The target is a PD(D/E)XK endonuclease domain-containing protein from Actinomycetota: MQMAGLTTESRFDSANLRRAGSMLAAGWFALEGNQVSWPLEPCRYDLLVGGLGGIRRVQVKTTTVRVGSTWKVYLSTTSGGRTIYTPDEIDEFFVIDGDLNYYRIPIQAVEGVQAIHLGGYERFRLRKD

The starting design is a 68-residue minibinder: ERFRLADFSKEALLRSPDYQEFARVADRGASARQLYDLFRGEYSRDILYLFIAVYQQQAQRAGRRRLQ

Co-folded model of the target and the binder:
């Protein structure tokens, strides 16, 4: 059966994906049965996610920057001089690329890293039907 | 007109008839999974993630009416 309404989505520009990013991640976590909270600003993470394993501090990142066959995403802040996140501040990155593929990358996998190419991180790509 | 993810703003989503229908069903007490399963034939997964997330954020403010 075809989906009702036959929705067609255009490719995002960077501003639109950035605005949607934390809400997309929150929706994904909610469907997984997690409790999701948005912390008051200023805050080094975008979401607090509560589940059976406790509370996780999640930073959401988006990218529309294509490099070859993959996506480049900066994992540093855009304010305050591009500071790198540490395990003391966050537990993971939730990353959304320009094709709406989602990734959950533990901070330990990218500790000290300012930017990555998602093609090297396919093991963290989420599968959702 | 149908809401498109490429046109996302929270204000546009909240005004859309698609979201308003979703919210009316959600007001009946459905879980996030129930809402997803009910609407998956009408909307992409990503649109449903947005609807669910925005609805939950709005529900956190439910004791405070959003006045016009």
């Amino acid at each position: 059966m075809q989906m009702a309404g036959l929705t067609t989505e255009s490719r995002f520009d960077s501003a639109n994906l950035r605005r949607a990013g934390s809400m997309l991640a929150a929706g994904w976590f909610a469907l997984e049965g997690n409790q999701v909270s948005w912390p008051l600003e200023p805050c080094r993470y975008d979401l607090l996610v509560g589940g059976l394993g406790g509370i996780r501090r999640v930073q959401v990142k988006t990218t529309t920057v294509r490099v070859g066959s993959t996506w480049k995403v900066y994992l540093s802040t855009t304010s305050g001089g591009r500071t790198i996140y540490t395990p003391d501040e966050i537990d993971e990155f939730f990353v959304i690329d320009g094709d709406l593929n989602y990734y959950r990358i533990p901070i330990q996998a990218v500790e000290g890293v300012q930017a990555i190419h998602l093609g090297g991180y396919e093991r963290f790509r989420l599968r959702k039907d | 007109e149908r809401f498109r993810l490429a046109d996302f703003s929270k204000e546009a989503l909240l005004r859309s008839p698609d979201y308003q229908e979703f919210a009316r069903v959600a007001d009946r007490g459905a879980s996030a999974r129930q809402l997803y399963d009910l609407f998956r034939g009408e909307y992409s997964r990503d649109i449903l993630y947005l609807f669910i997330a925005v609805y939950q954020q709005q529900a956190q403010r439910a004791g405070r009416r959003r006045l016009q």

The site is a largely hydrophobic helical face of the target, running from Asn16 to Leu31 and bordered by Phe12, Trp38, Leu100 and Tyr102. The binder meets it with an N-terminal loop (Leu5, Ala6, Phe8), helix 3 (Arg33, Tyr36) and helix 4 (Arg45, Asp46, Tyr49, Leu50, Ala53, Gln57).

All structures and binding effects here are computed, not measured. Each candidate is made from, and compared with, the template: the best design so far, which at first is the starting design.

## Candidate 1: Phe8Leu/Arg33Pro

Introducing Phe8Leu/Arg33Pro into the binder sharply lowers its predicted affinity for the target. In the binder's loop, Phe8 rests against target Arg19 and Ala20, whereas leucine reaches only Ala20. In helix 3, Arg33 lies against target Leu31, which proline only grazes. Proline also lacks a backbone amide hydrogen and can disturb a helix. Either mutation could account for the loss, and this pair cannot separate them. Neither is kept.

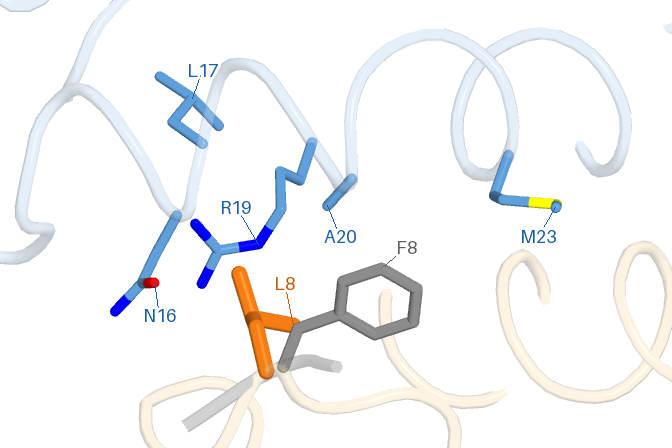
Phe8Leu beside target Asn16, Arg19, Ala20 and Met23, with the old side chain in gray, the new one in orange and the target's residues in blue. In every panel, a dashed line is a polar contact in that particular model; only those that persist from model to model count as bonds in the text.

## Candidate 2: Tyr43Phe/Arg66Pro

With Tyr43Phe/Arg66Pro in place, the target is predicted to be engaged better than by the template. Both positions lie in binder loops, and neither makes a lasting contact with the target before or after, so the contacts do not explain the gain. Removing a hydroxyl or stiffening a loop might help the binder's own fold, but neither mutation can be credited alone. Both go into the template.

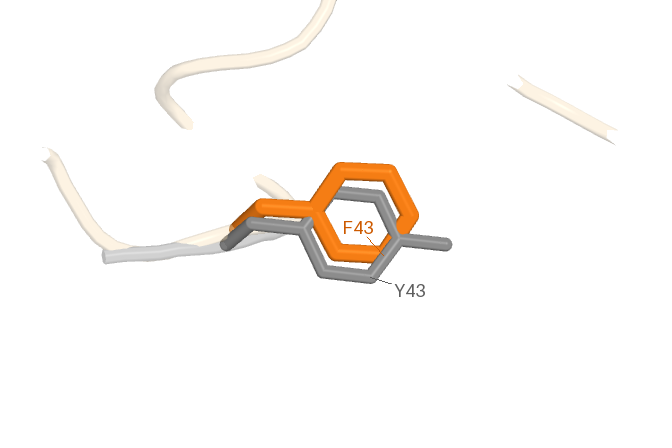
Tyr43Phe in the binder, with no target residue near enough to show.

## Candidate 3: Lys10Leu

Lys10Leu on the binder leaves predicted binding about level with the template. Position 10 sits in helix 1, where neither the charged lysine nor the nonpolar leucine holds on to the target. Elsewhere, binder Leu50 loses touch with target Leu24, at no evident cost. The template keeps Lys10.

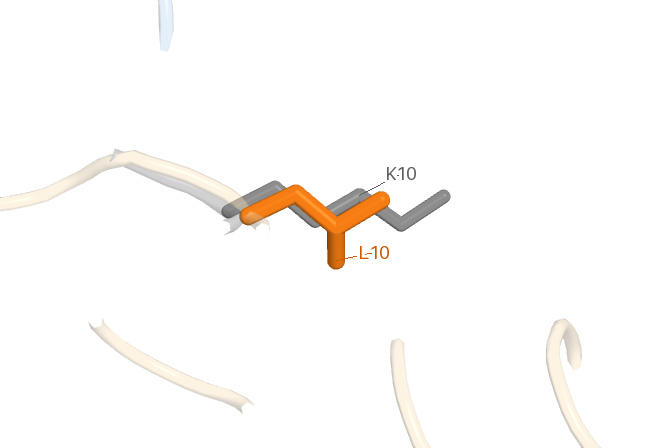
Lys10Leu in the binder, with no target residue within drawing range.

## Candidate 4: Ala53Tyr

Let's talk about Ala53Tyr. It is predicted to hurt binding badly. The methyl group of Ala53, on helix 4, fits against target Met23 and Ala26. With tyrosine there, the binder cannot be placed reliably, so there are no new contacts to read. The likely explanation is that the two helices lie too close together to admit an aromatic ring. The mutation is dropped.

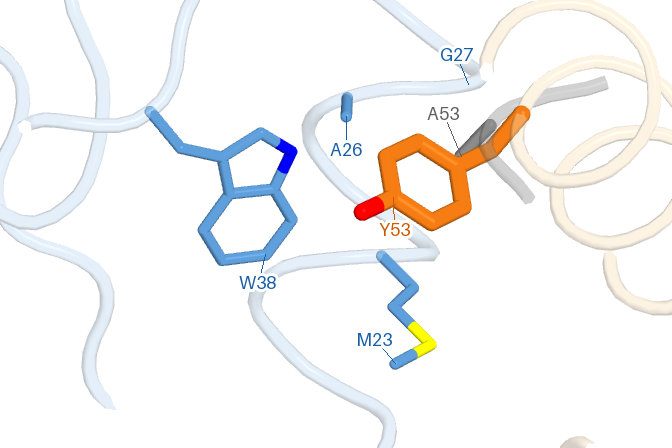
Ala53Tyr with target Met23, Ala26, Gly27 and Trp38.

## Candidate 5: Arg4Lys

Introducing Arg4Lys into the binder keeps its predicted affinity about the same. This exchanges one long, positively charged side chain for another in the N-terminal loop, and neither settles against the target. A residue can sit right beside an interface position, here binder Leu5, and still make no stable contact itself. Arg4 stays.

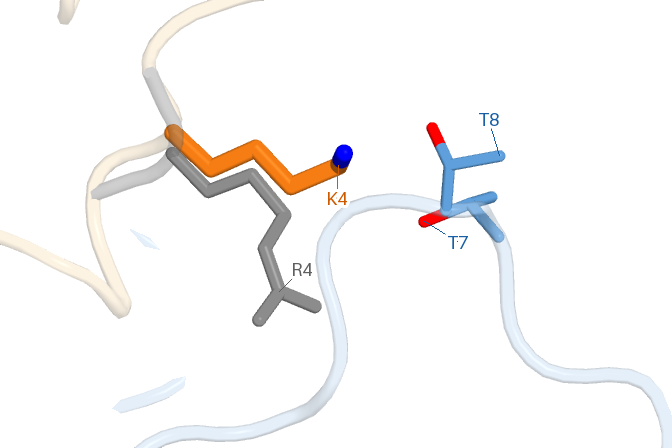
Arg4Lys near target Thr7 and Thr8.

## Candidate 6: Leu5Thr/Tyr49Val

With Leu5Thr/Tyr49Val in place, the modelled binder engages the target less well than the template does. In the loop, Leu5 touches target Phe12 and Leu100, while threonine keeps only Phe12. On helix 4, Tyr49 spans target Leu24, Gly27, Trp28, Leu31 and Tyr102, and the shorter valine gives up Leu31 and Tyr102.

Binder Arg33 gains a salt bridge to target Glu32, and binder Arg45 settles against target Tyr102 and Lys128, but these do not make up the difference. Both mutations remove nonpolar surface, so either may contribute. Neither is carried forward.

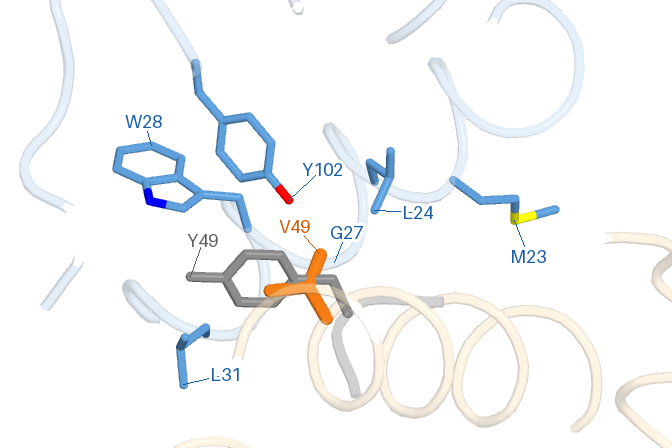
Tyr49Val among target Leu24, Gly27, Trp28, Leu31 and Tyr102.

## Candidate 7: Phe8Ile

Phe8Ile on the binder sends predicted binding far below the template's. Isoleucine touches target Asn16 and makes a backbone hydrogen bond to target Arg19, but the ring's packing against Arg19 and Ala20 is gone. Binder Leu50 also parts from target Leu24.

Since this mutation comes alone, it shows that position 8 matters in its own right. Isoleucine is strongly hydrophobic too, which suggests that the need is for the reach and flat shape of the ring. The template keeps Phe8.

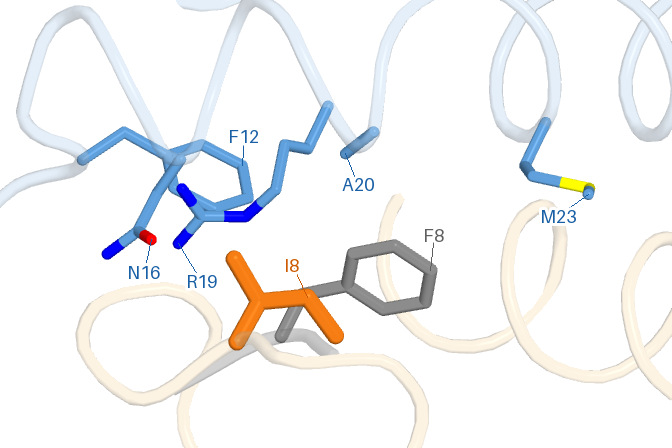
Phe8Ile with target Phe12, Asn16, Arg19, Ala20 and Met23.

## Candidate 8: Tyr49Ser

Let's talk about Tyr49Ser. It greatly weakens predicted binding. Of the broad target patch that tyrosine covers, serine retains only Gly27, probably leaving nonpolar surface poorly filled.

The neighbors rearrange as well. Binder Arg33 leaves target Leu31, and binder Arg45 trades its hydrogen bond to the backbone of target Leu100 for contact with Leu31 and a salt bridge to Glu32. Binder Asp46 pairs with target Lys128. Salt bridges near a protein's surface compete with water, which may be why they compensate so poorly. Tyr49 stays.

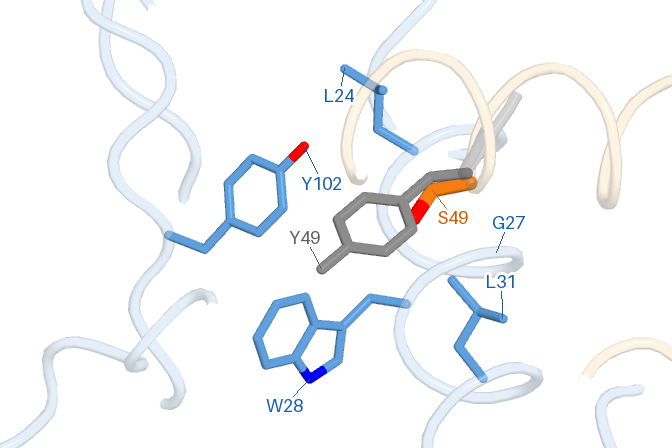
Tyr49Ser facing target Leu24, Gly27, Trp28, Leu31 and Tyr102.

## Candidate 9: Leu5Ala

Introducing Leu5Ala into the binder leaves its computed affinity roughly unchanged. Alanine still touches target Phe12 but no longer reaches Leu100, and binder Gln56 picks up a contact with target Trp38. A large side chain seems dispensable at this loop position. That points toward Tyr49Val as the main problem in candidate 6, although threonine at position 5 is not tested alone. The template retains Leu5.

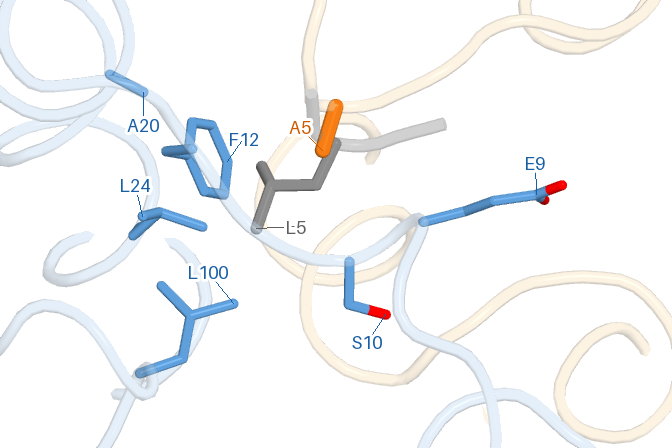
Leu5Ala with target Phe12, Ala20, Leu24 and Leu100.

## Candidate 10: Tyr49Met

With Tyr49Met in place, the target is expected to be bound less well than by the template. Long, flexible methionine preserves the contacts with target Leu24, Gly27, Trp28 and Leu31 but misses Tyr102, while binder Arg45 comes to rest on target Lys128.

The loss is clear, though smaller than with serine. Nonpolar bulk appears to do part of the job at position 49, while tyrosine's rigid ring and its reach to target Tyr102 may supply the rest. Methionine is not kept.

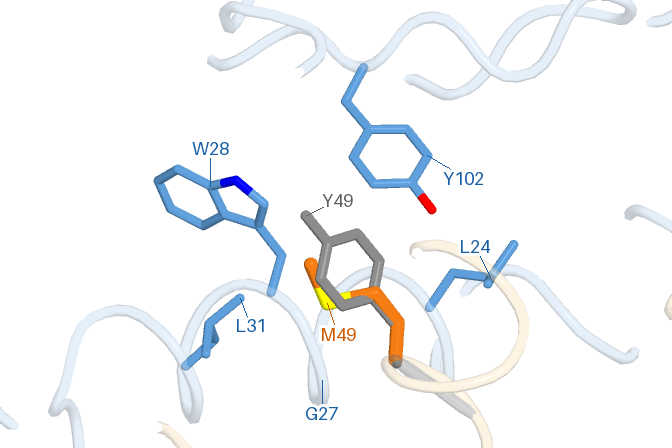
Tyr49Met beside target Leu24, Gly27, Trp28, Leu31 and Tyr102.

## Candidate 11: Phe8Ser

Phe8Ser on the binder brings predicted binding down steeply from the template's. Small, polar serine loses the packing against target Arg19 and Ala20 and only brushes Asn16. Binder Gln57 gains a contact with target Met23, but binder Leu50 separates from target Leu24. That separation also occurs harmlessly in candidate 3, so the missing ring is the likelier cause, as it is with isoleucine. Phe8 remains.

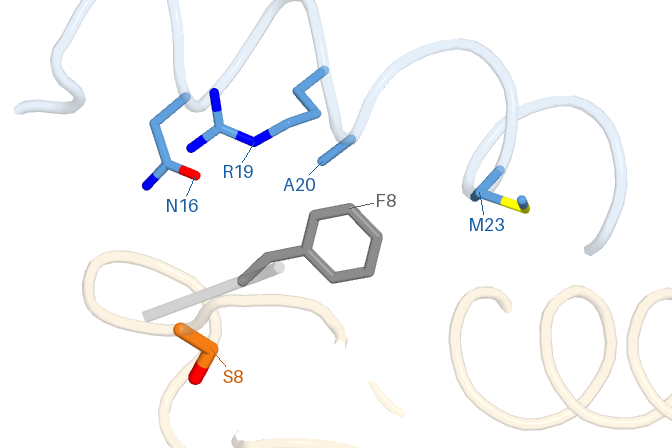
Phe8Ser near target Asn16, Arg19, Ala20 and Met23.

## Candidate 12: Arg45Leu

Let's talk about Arg45Leu. It is predicted to help binding. Arg45, on helix 4, donates a hydrogen bond to the backbone of target Leu100. Leucine gives that up and lies against target Lys128 and Asp129. Target Lys128 also gains a salt bridge to binder Asp46 and a contact with binder Tyr49, while binder Arg33 forms a hydrogen bond to the backbone of target Leu31.

Plausibly, removing a positive charge lets the target's lysine settle in, with leucine offering a nonpolar surface for its hydrocarbon stem. Arg45Leu joins Tyr43Phe/Arg66Pro in the template.

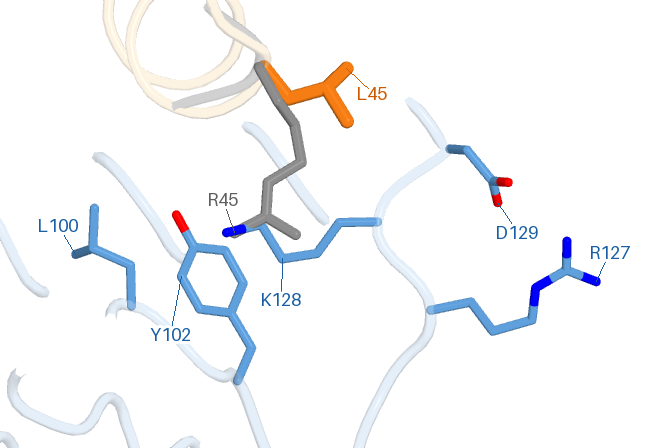
Arg45Leu with target Leu100, Tyr102, Arg127, Lys128 and Asp129.

## Candidate 13: Leu50Ser

Introducing Leu50Ser into the binder lowers its predicted affinity by a wide margin. Leu50, on helix 4, sits against the hydrophobic side chains of target Met23 and Leu24. The serine variant yields no dependable bound arrangement, so its contacts are unknown. A short polar side chain would probably leave a gap here, and serine also favors helices less than leucine does. The template keeps Leu50.

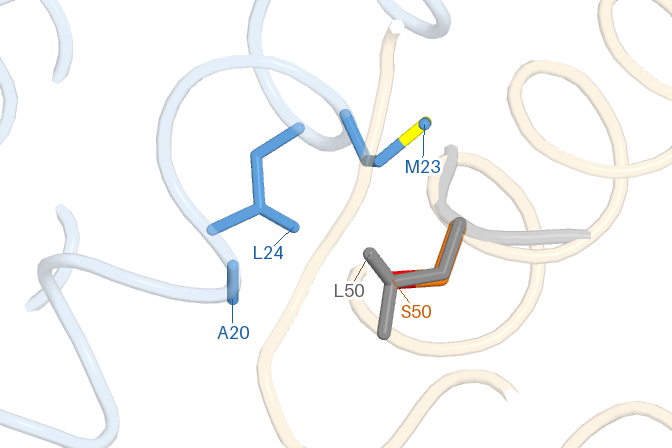
Leu50Ser, laid onto the template's pose, with target Ala20, Met23 and Leu24.

## Candidate 14: Ser31Thr

With Ser31Thr in place, the target is predicted to be engaged about as well as by the template. Threonine keeps the hydroxyl and adds a methyl group, in a binder loop where neither residue has a persistent partner on the target. Little change is what one would expect, and Ser31 stays.

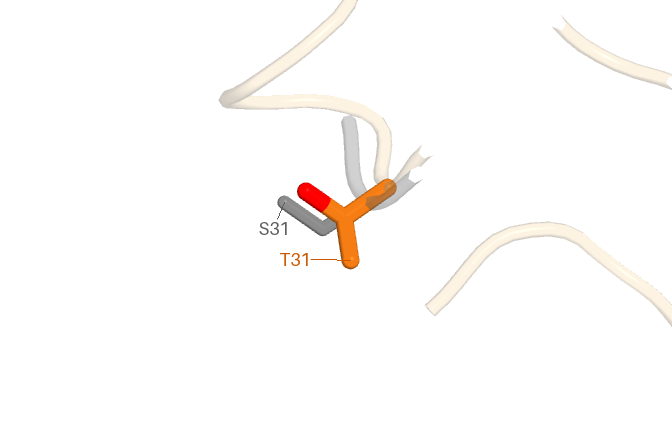
Ser31Thr in the binder, with no target residue close enough to appear.

## Candidate 15: Ala53Gly

Ala53Gly on the binder lifts predicted binding above the template's. Where alanine presses on target Met23 and Ala26, glycine only skims Met23, Ala26, Gly27 and Trp38. The gains lie elsewhere: binder Ile52 meets target Gly27, and binder Gln60 lies against target Trp38 and hydrogen bonds to its backbone. Binder Leu50 and Gln57 lose contact with target Met23.

Glycine usually destabilizes a helix, but here removing the methyl group may let helix 4 seat more closely. A shortage of room would also explain the result with tyrosine. Ala53Gly enters the template.

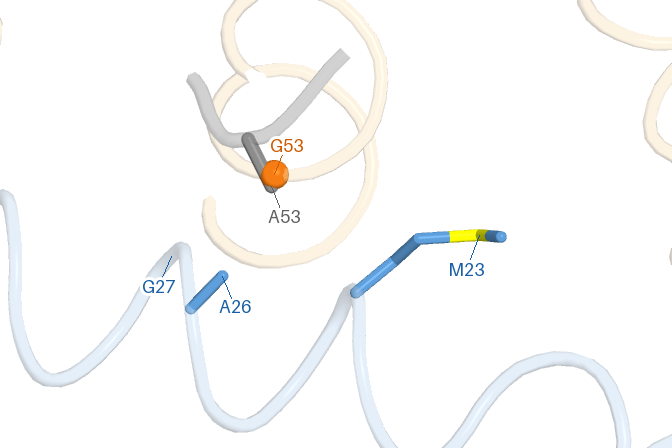
Ala53Gly opposite target Met23, Ala26 and Gly27.

## Candidate 16: Gln57Leu

Let's talk about Gln57Leu. It makes little difference to predicted binding. Gln57, on helix 4, leans on target Trp38, and leucine keeps that contact while also reaching target Met23. Both side chains seem able to cover the tryptophan, and the added nonpolar contact brings no clear benefit. Gln57 is retained.

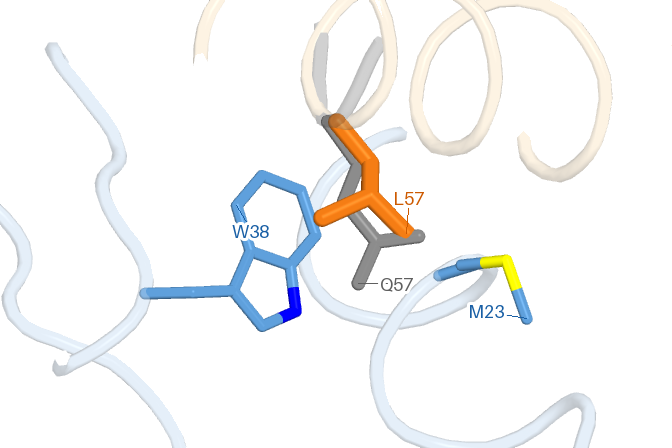
Gln57Leu with target Met23 and Trp38.

## What this target wants from a binder

The best design overall is candidate 15, which carries Tyr43Phe/Arg45Leu/Ala53Gly/Arg66Pro. Its interface is modelled with confidence, and it is predicted to bind far better than the starting design.

Its sequence is: ERFRLADFSKEALLRSPDYQEFARVADRGASARQLYDLFRGEFSLDILYLFIGVYQQQAQRAGRRPLQ

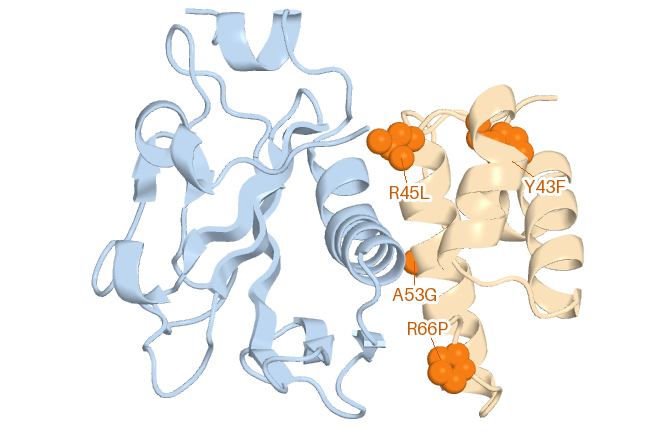
The whole final complex, with the target in pale blue, the binder in pale orange and the side chains that differ from the start as orange spheres.

The predictions favor a binder that covers the target's helical face with large hydrophobic side chains at positions 8, 49 and 50. Phenylalanine at 8 lies over target Arg19, Ala20 and Met23. Tyrosine at 49 stretches across target Leu24, Gly27, Trp28 and Leu31 to Tyr102 and Lys128, and leucine at 50 meets target Leu24.

At binder position 53 they favor the least possible bulk, with glycine ahead of alanine. At 45 they prefer leucine to arginine, alongside a binder Asp46 that pairs with target Lys128 and hydrogen bonds to target Tyr102. Tyr43Phe/Arg66Pro is favored as a pair, for reasons the interface does not reveal, and binder positions 4, 5, 10, 31 and 57 tolerate the single mutations tried.

On these predictions, the things to avoid are replacing the aromatic residues at 8 and 49 with nonaromatic ones, even hydrophobic ones, putting a small polar residue at 50, and crowding position 53 with a large side chain.